Predicted effects of mutations in a nanobody against BamE

Target, outer membrane protein assembly factor BamE: MKHRIFVFIFLLSSLIAKSQTSNIMTSSEFEGIKINTTTLADLKKTKGKQSAVEKLLGPAASFSMNETETYYYFTFNGLKVDFSTMGSKPFVESFEINSNASSITIKGATVTIGDNISKLGKIVFSLGRNGAKSILFTECEDCDAFINIEFDQAANTITKISYMDMS

Starting nanobody: EVQLVESGGGLVQPGGSLRLSCTTSTSDLKIKDMGWYRQAPGKQRELVASIYKSGDTYYADSMKGRFTISRDNARNTVFLEMNNLTTEDTAVYYCNARMGSISEPFQDYWGQGTQVTVSS

Predicted structure:
Amino acid sequence: MKHRIFVFIFLLSSLIAKSQTSNIMTSSEFEGIKINTTTLADLKKTKGKQSAVEKLLGPAASFSMNETETYYYFTFNGLKVDFSTMGSKPFVESFEINSNASSITIKGATVTIGDNISKLGKIVFSLGRNGAKSILFTECEDCDAFINIEFDQAANTITKISYMDMS
Amino acid sequence: EVQLVESGGGLVQPGGSLRLSCTTSTSDLKIKDMGWYRQAPGKQRELVASIYKSGDTYYADSMKGRFTISRDNARNTVFLEMNNLTTEDTAVYYCNARMGSISEPFQDYWGQGTQVTVSS
């Protein structure tokens, strides 16, 4: 948004304006992101049902629910996946790839923990408040769902890949 | 720090109504959904109603038609309108907010609870 900004720029110019960009994807590209061989779209279609999720991702190392059974938590080798299962709108709330036993494919590039970020091709960086860079993929600038790739700033090697849906 | 502050509980006669509210404060986290749970003595905590940032709602089956959840995103406040109350609605009501950020995974945050007592 617009314009107001420049304003509280207090300074803004220093804090925000530098690079708050994300790598924009079409809806088709975003839904076609793969965790291992499974697309995000297909994972969403499971609605968090244990047997359906395991048919796609293999047997979970663990499966649990919160007290009211409104959130389902799955752990696989190198991957965690959480579902919100409230009501008629179950969805993938988050996933995290935390070892090279799992990988992500984004726009044809497959990467995992320890890979150099150059494997992603041309990308833009997002900048946190402490100056640390990360790589953000989303459907639109103000969308509430995104993939964030964190990496070692000196080595440029991926340390964490996460997806969050904040809607 | 994260803080959830409930208000609106109290004593009411059967058939009466109450409106609960909960204001959430946080400087670094984004609030995904907010809701109300309740726990009666000797029972497990149960979901009453939840509402997403979008305004989409979910009600436990037993609450539909009597309770209404709503949300003021500008004030990070969630409300529960409870009508036609019965003694079976007596419980401690807890506000919940699920929050996270790019750097922090989603977690549930809870208020201290507010007592609702339906008694003649």
């Amino acid at each position: 948004m617009k314009h107001r900004i420049f304003v509280f720029i207090f300074l803004l110019s220093s804090l925000i304006a530098k690079s708050q960009t994300s790598n924009i994807m079409t809806s088709s590209e975003f839904e076609g992101i793969k965790i291992n061989t499974t697309t995000l779209a297909d994972l969403k279609k499971t609605k968090g049902k244990q047997s359906a999720v395991e048919k796609l991702l293999g047997p979970a190392a663990s499966f649990s629910m919160n007290e009211t059974e409104t959130y389902y938590y799955f752990t696989f080798n190198g991957l965690k996946v959480d579902f919100s299962t409230m009501g008629s709108k179950p969805f993938v709330e988050s996933f995290e790839i935390n070892s090279n036993a799992s990988s992500i494919t984004i726009k044809g590039a497959t990467v995992t923990i320890g890979d150099n970020i150059s494997k992603l091709g041309k990308i833009v960086f997002s900048l946190g408040r402490n100056g640390a860079k990360s790589i953000l993929f989303t459907e639109c600038e103000d969308c509430d769902a995104f993939i964030n790739i964190e990496f070692d700033q000196a080595a440029n090697t991926i340390t964490k890949i996460s997806y969050m849906d904040m809607s | 720090e994260v803080q959830l502050v409930e208000s609106g509980g109290g004593l009411v006669q059967p058939g009466g109504s109450l409106r609960l509210s909960c204001t959430t404060s946080t400087s670094d986290l984004k609030i995904k959904d907010m809701g109300w749970y309740r726990q009666a003595p000797g029972k497990q905590r149960e979901l009453v109603a939840s509402i997403y940032k979008s305004g989409d709602t979910y009600y436990a089956d037993s609450m539909k038609g009597r309770f209404t959840i709503s949300r003021d995103n500008a004030r990070n406040t969630v409300f529960l309108e409870m009508n036609n109350l019965t003694t079976e609605d007596t419980a401690v009501y807890y506000c919940n907010a699920r929050m996270g950020s790019i750097s922090e995974p989603f977690q549930d945050y809870w208020g201290q609870g507010t007592q609702v007592t339906v008694s003649s």

The site comprised BamE strands and loops in which acidic Glu93 lay among aromatic and methionine side chains, including Tyr71, Phe91, Met164 and Met166. All structures and outcomes here were computed, and none was measured in an assay. Numbering is sequential along each chain, and all mutations were in the binder.

In step 1, G100R replaced a CDR3 glycine that grazed BamE Met166. The variant ranked far worse than the start. It could not be placed reliably, perhaps because a long, charged side chain suited this methionine surface poorly.

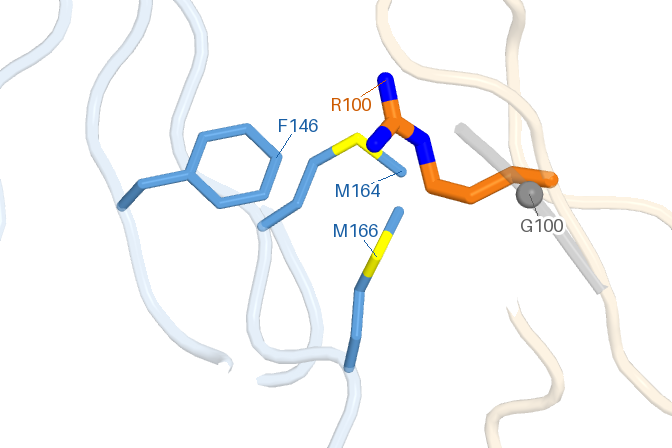
G100R overlaid on the earlier pose, with the old residue gray, the new one orange, and BamE Phe146, Met164 and Met166 blue. Dashes in these pictures mark polar contacts in a single prediction; the discussion ignores those that don't recur across predictions.

Step 2, R98L, changed a CDR3 arginine that lay against BamE Tyr71 and formed a salt bridge with Glu93. This was predicted to be deleterious. No dependable pose emerged, but leucine's inability to pair with a carboxylate was a likely cause.

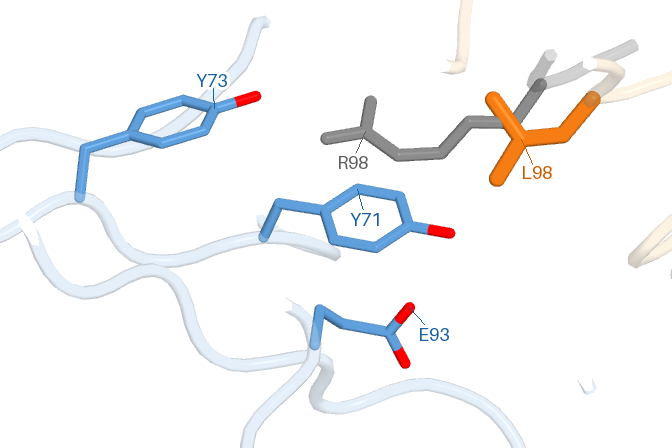
R98L beside BamE Tyr71, Tyr73 and Glu93.

Step 3, Y58M+I102V+F106H, altered Tyr58 on BamE Met86 and Gly87, Ile102 on BamE Phe146 and Asn148, and Phe106 on BamE Glu93 and Met164 to Met166. It ranked far worse. The complex was uncertain, and although reduced nonpolar packing was plausible, no single mutation could be blamed.

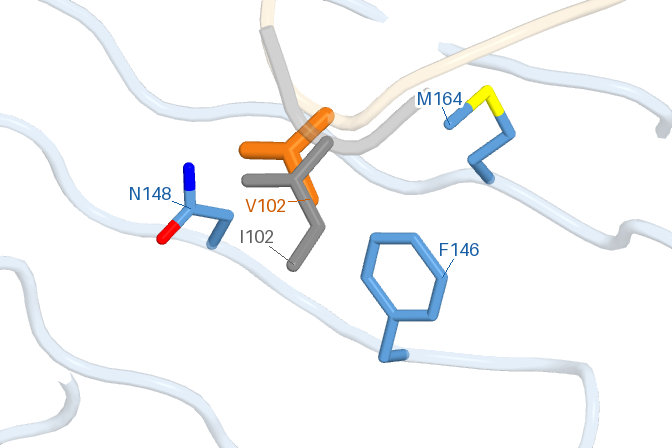
I102V beside BamE Phe146, Asn148 and Met164.

In step 4, K32L removed a CDR1 lysine that paired with BamE Glu93 and rested on Met166. The prediction was strongly deleterious. The binding mode was unresolved, though the result suggested that hydrocarbon could not substitute for the positive charge.

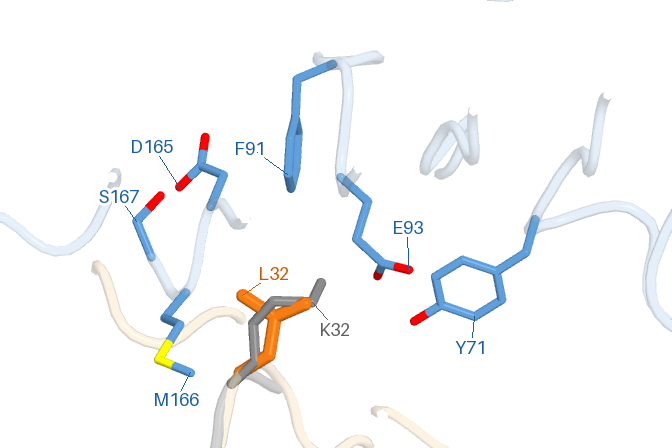
K32L overlaid on the earlier pose near BamE Glu93 and Met166.

Step 5, Y52S, shortened a CDR2 tyrosine that hydrogen-bonded to BamE Ser84 and leaned on Met86 and Phe91. It ranked far better and became the best design so far. Ser52 made no persistent contact, but binder Lys32 now reached BamE Ser167, and binder Arg98 hydrogen-bonded to BamE Tyr73. Removing the bulky ring may have let these residues settle more favorably.

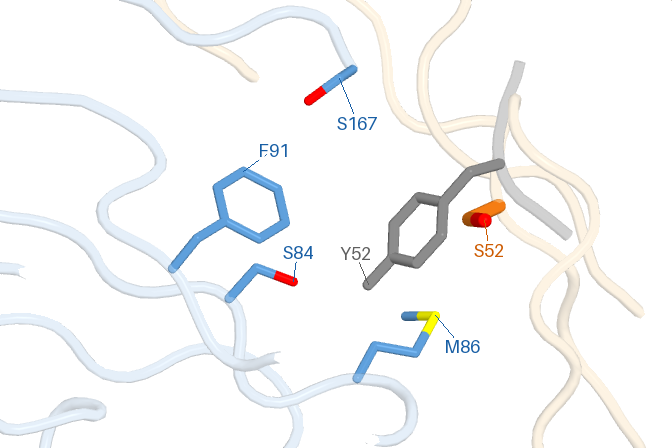
Y52S beside BamE Ser84, Met86 and Phe91.

With Ser52 carried forward, step 6 tested R98W+F106N. Arg98 had engaged BamE Tyr71, Tyr73 and Glu93, while Phe106 covered BamE Glu93 and Met164 to Met166. The pair ranked far worse. No credible pose remained, possibly because a salt bridge and an aromatic contact were removed together.

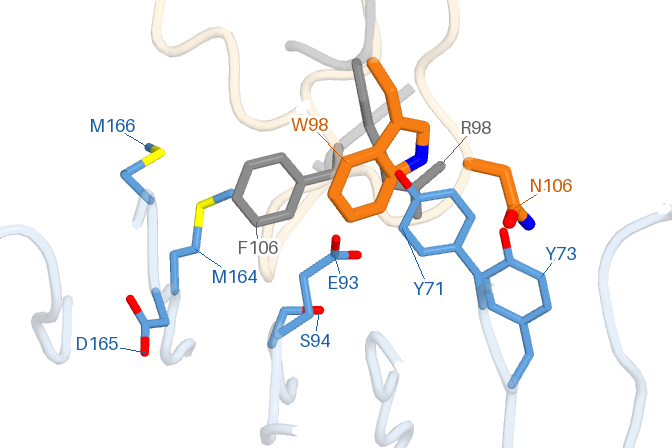
R98W+F106N overlaid on the earlier pose near BamE Tyr71, Glu93 and Met164.

Step 7, K32A, truncated the lysine that bridged to BamE Glu93 and touched Phe91, Met166 and Ser167. It was predicted to be strongly deleterious. Alanine retained only the Met166 contact, again suggesting that lysine's charge and reach mattered.

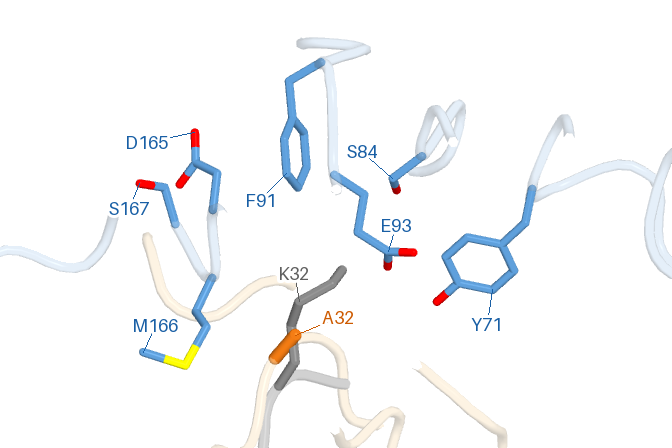
K32A beside BamE Phe91, Glu93, Met166 and Ser167.

In step 8, R98Y exchanged the arginine contacting BamE Tyr71, Tyr73 and Glu93 for tyrosine. The variant ranked far worse and had no reliable placement. A ring with a hydroxyl apparently could not replace the charged guanidinium group.

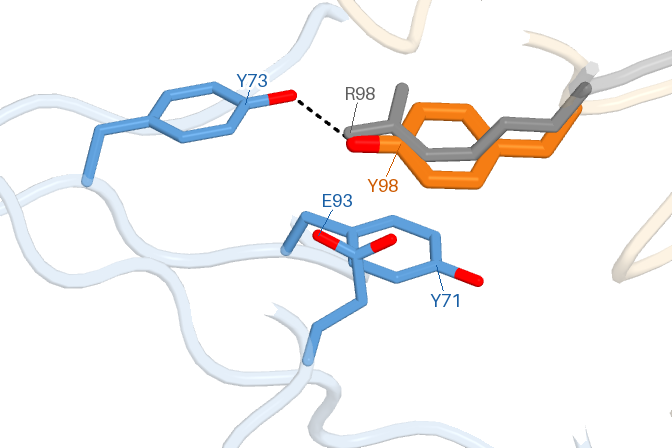
R98Y beside BamE Tyr71, Tyr73 and Glu93.

Step 9, E104D+F106G, shortened a glutamate that brushed BamE Met164 and removed the ring lying over BamE Glu93 and Met164 to Met166. A strongly deleterious effect was predicted. The pose was uncertain; loss of the ring seemed the likelier cause, but was not tested alone.

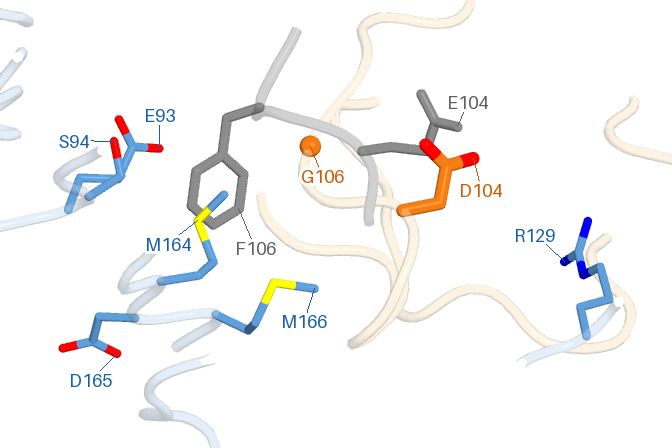
E104D+F106G near BamE Glu93, Met164 and Met166.

Step 10, K53Q+I102L, changed a CDR2 lysine paired with BamE Asp144 and an isoleucine against BamE Leu136, Phe146 and Asn148. It was predicted to be neutral and was not kept. The salt bridge disappeared, while leucine still met Phe146 and Asn148, suggesting that this ion pair mattered less than those at BamE Glu93.

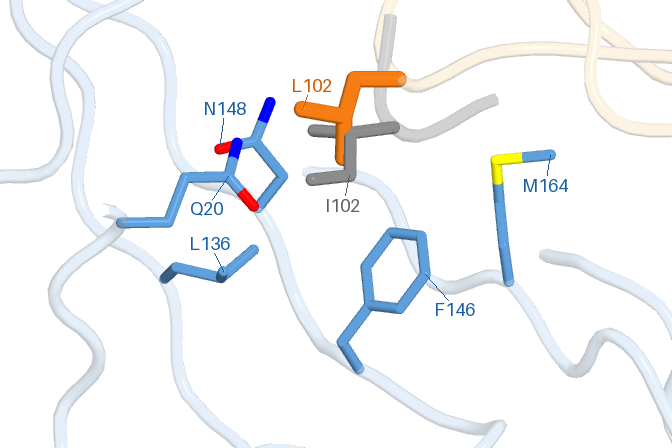
I102L beside BamE Leu136, Phe146 and Asn148.

In step 11, R98H+G100I replaced the arginine paired with BamE Glu93 and the glycine skimming Met164 and Met166. This ranked far worse. Histidine hydrogen-bonded to Glu93 without a salt bridge, Ile100 met BamE Met164, and binder Asp28 lost its ion pair with BamE Arg129. The added packing probably could not offset the lost charge pairing.

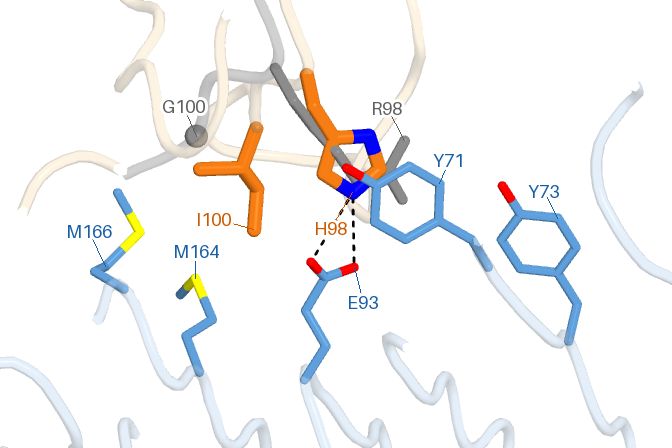
R98H+G100I near BamE Tyr71, Glu93 and Met164.

Step 12, K30I+P105T, changed a CDR1 lysine resting on BamE Met166 and a CDR3 proline in marginal contact with Met164. The pair was predicted to be beneficial and was carried forward. Ile30 stayed on BamE Met166, Thr105 only grazed the target, and binder Ser103 gained a backbone hydrogen bond to BamE Lys160. Either a nonpolar partner for methionine or a freer CDR3 backbone could have helped.

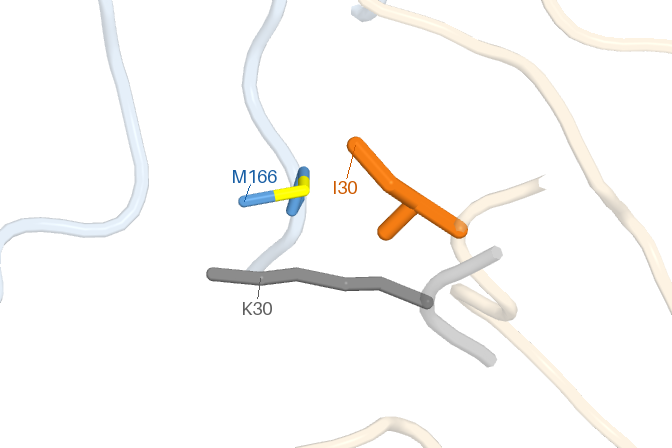
K30I beside BamE Met166.

Step 13, S101P+F106L, altered a serine brushing BamE Met164 and the phenylalanine on Glu93, Met164 and Met166. It ranked far worse than the best design so far. Leu106 no longer reached BamE Met166, and binder Ile102 lost BamE Asn148. The smaller side chain, proline's backbone constraint, or both may have been responsible.

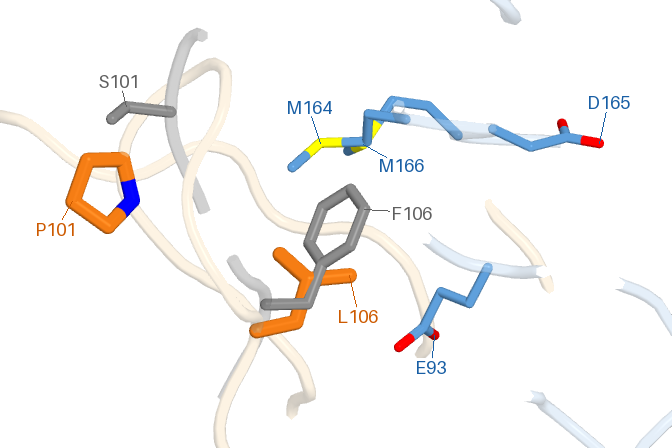
S101P+F106L near BamE Glu93, Met164 and Met166.

In step 14, G100L+S101T+E104N changed three CDR3 residues that each only skimmed BamE Met164. The variant ranked better and became the best design so far. In a shifted pose, Leu100 lay on BamE Met164 and Met166, while BamE Arg129 formed a hydrogen bond with binder Asn104 and backbone hydrogen bonds with binder Asp28, Leu100 and Thr101. These gains apparently outweighed lost hydrogen bonds to BamE Tyr71 and Tyr73 and lost packing on Phe146.

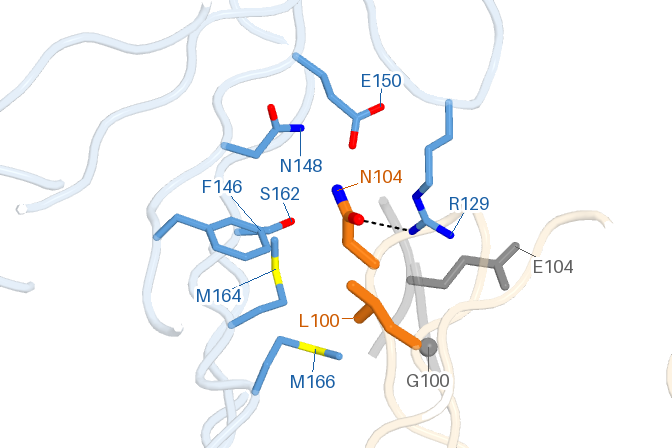
G100L+E104N near BamE Arg129, Met164 and Met166.

Step 15, N104G, removed the amide that bonded to BamE Arg129 and lay against Met164. It was predicted to be deleterious. Glycine scarcely reached Met164, and binder Ile30 and Thr101 also lost BamE Arg129, suggesting that asparagine helped position that arginine.

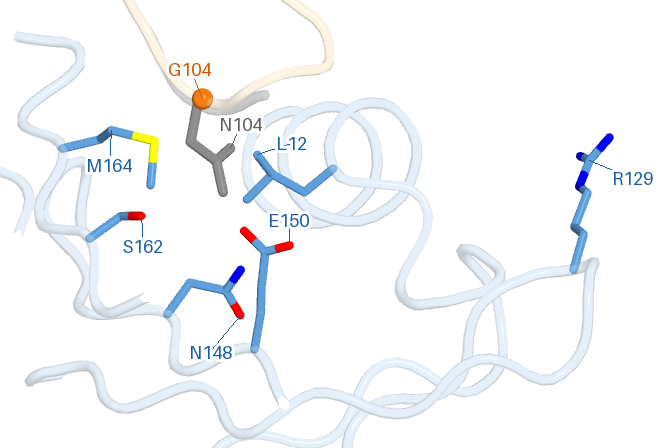
N104G beside BamE Arg129 and Met164.

Step 16, I102L, changed a residue now only lightly touching BamE Arg129 and Asn130. The ranking was essentially unchanged, and isoleucine was kept. Leucine rested on Arg129 without evident benefit, consistent with a position that tolerated either isomer.

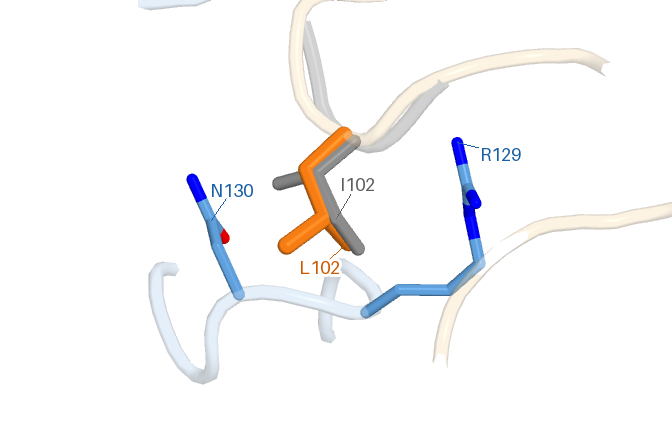
I102L beside BamE Arg129 and Asn130.

In step 17, L29Y+I30L+R98S altered a leucine grazing BamE Arg129, an isoleucine on Arg129 and Met166, and the arginine at Tyr71 and Glu93. The combination ranked far worse. The pose moved and Leu30 added contacts with BamE Leu11 and Leu15, but Ser98 made no lasting contact. Loss of the salt bridge was a likely contributor, as with the other Arg98 replacements.

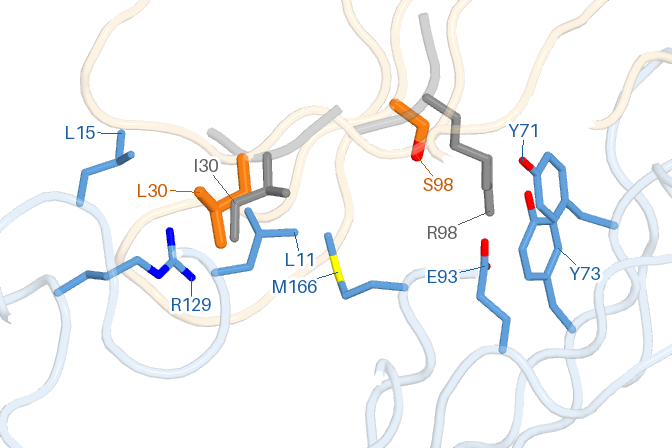
I30L+R98S near BamE Leu11, Leu15, Glu93 and Met166.

Step 18, K32A+D33R+T105K, changed the lysine engaging BamE Glu93, Met166 and Ser167, an aspartate close to the like-charged Glu93, and a threonine brushing Glu96. It was predicted to be neutral and was not adopted. Ala32 kept only BamE Met166, Arg33 hydrogen-bonded to the backbone of BamE Met86, and Lys105 paired with BamE Glu96, though near the target's Lys80 and Lys160. Since K32A alone had been costly in an earlier design, the accompanying mutations may have compensated by removing a repulsion and restoring positive charge.

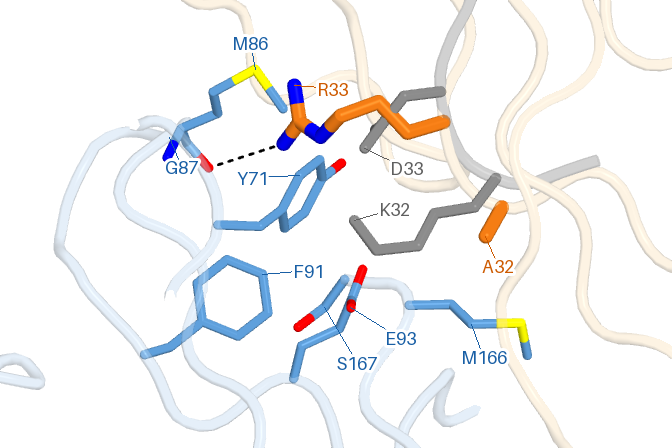
K32A+D33R near BamE Met86, Glu93 and Met166.

The best design overall came from step 14 and carried K30I+Y52S+G100L+S101T+E104N+P105T. It ranked far better than the start, with a confidently predicted interface.

Final nanobody: EVQLVESGGGLVQPGGSLRLSCTTSTSDLIIKDMGWYRQAPGKQRELVASISKSGDTYYADSMKGRFTISRDNARNTVFLEMNNLTTEDTAVYYCNARMLTISNTFQDYWGQGTQVTVSS

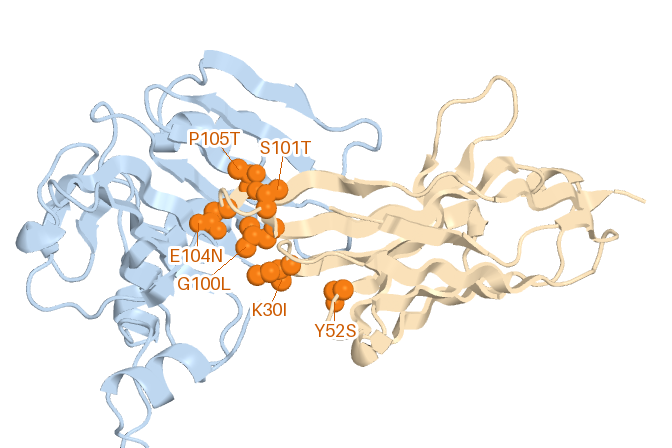
The final complex, with BamE pale blue, the binder pale orange, and side chains differing from the start as orange spheres.

The predictions favored long, positive side chains at binder positions 32 and 98 to pair with BamE Glu93. They also favored nonpolar cover for the target's Met164 and Met166 patch, supplied by binder Phe106, Leu100 and Ile30, although these residues were only tested in combinations. A small residue was preferred at binder position 52, and an amide at 104 appeared to support the hydrogen bonds around BamE Arg129. The changes to avoid were replacing binder Arg98, removing Lys32 without compensation, placing arginine at 100, and probably giving up the phenyl ring at 106.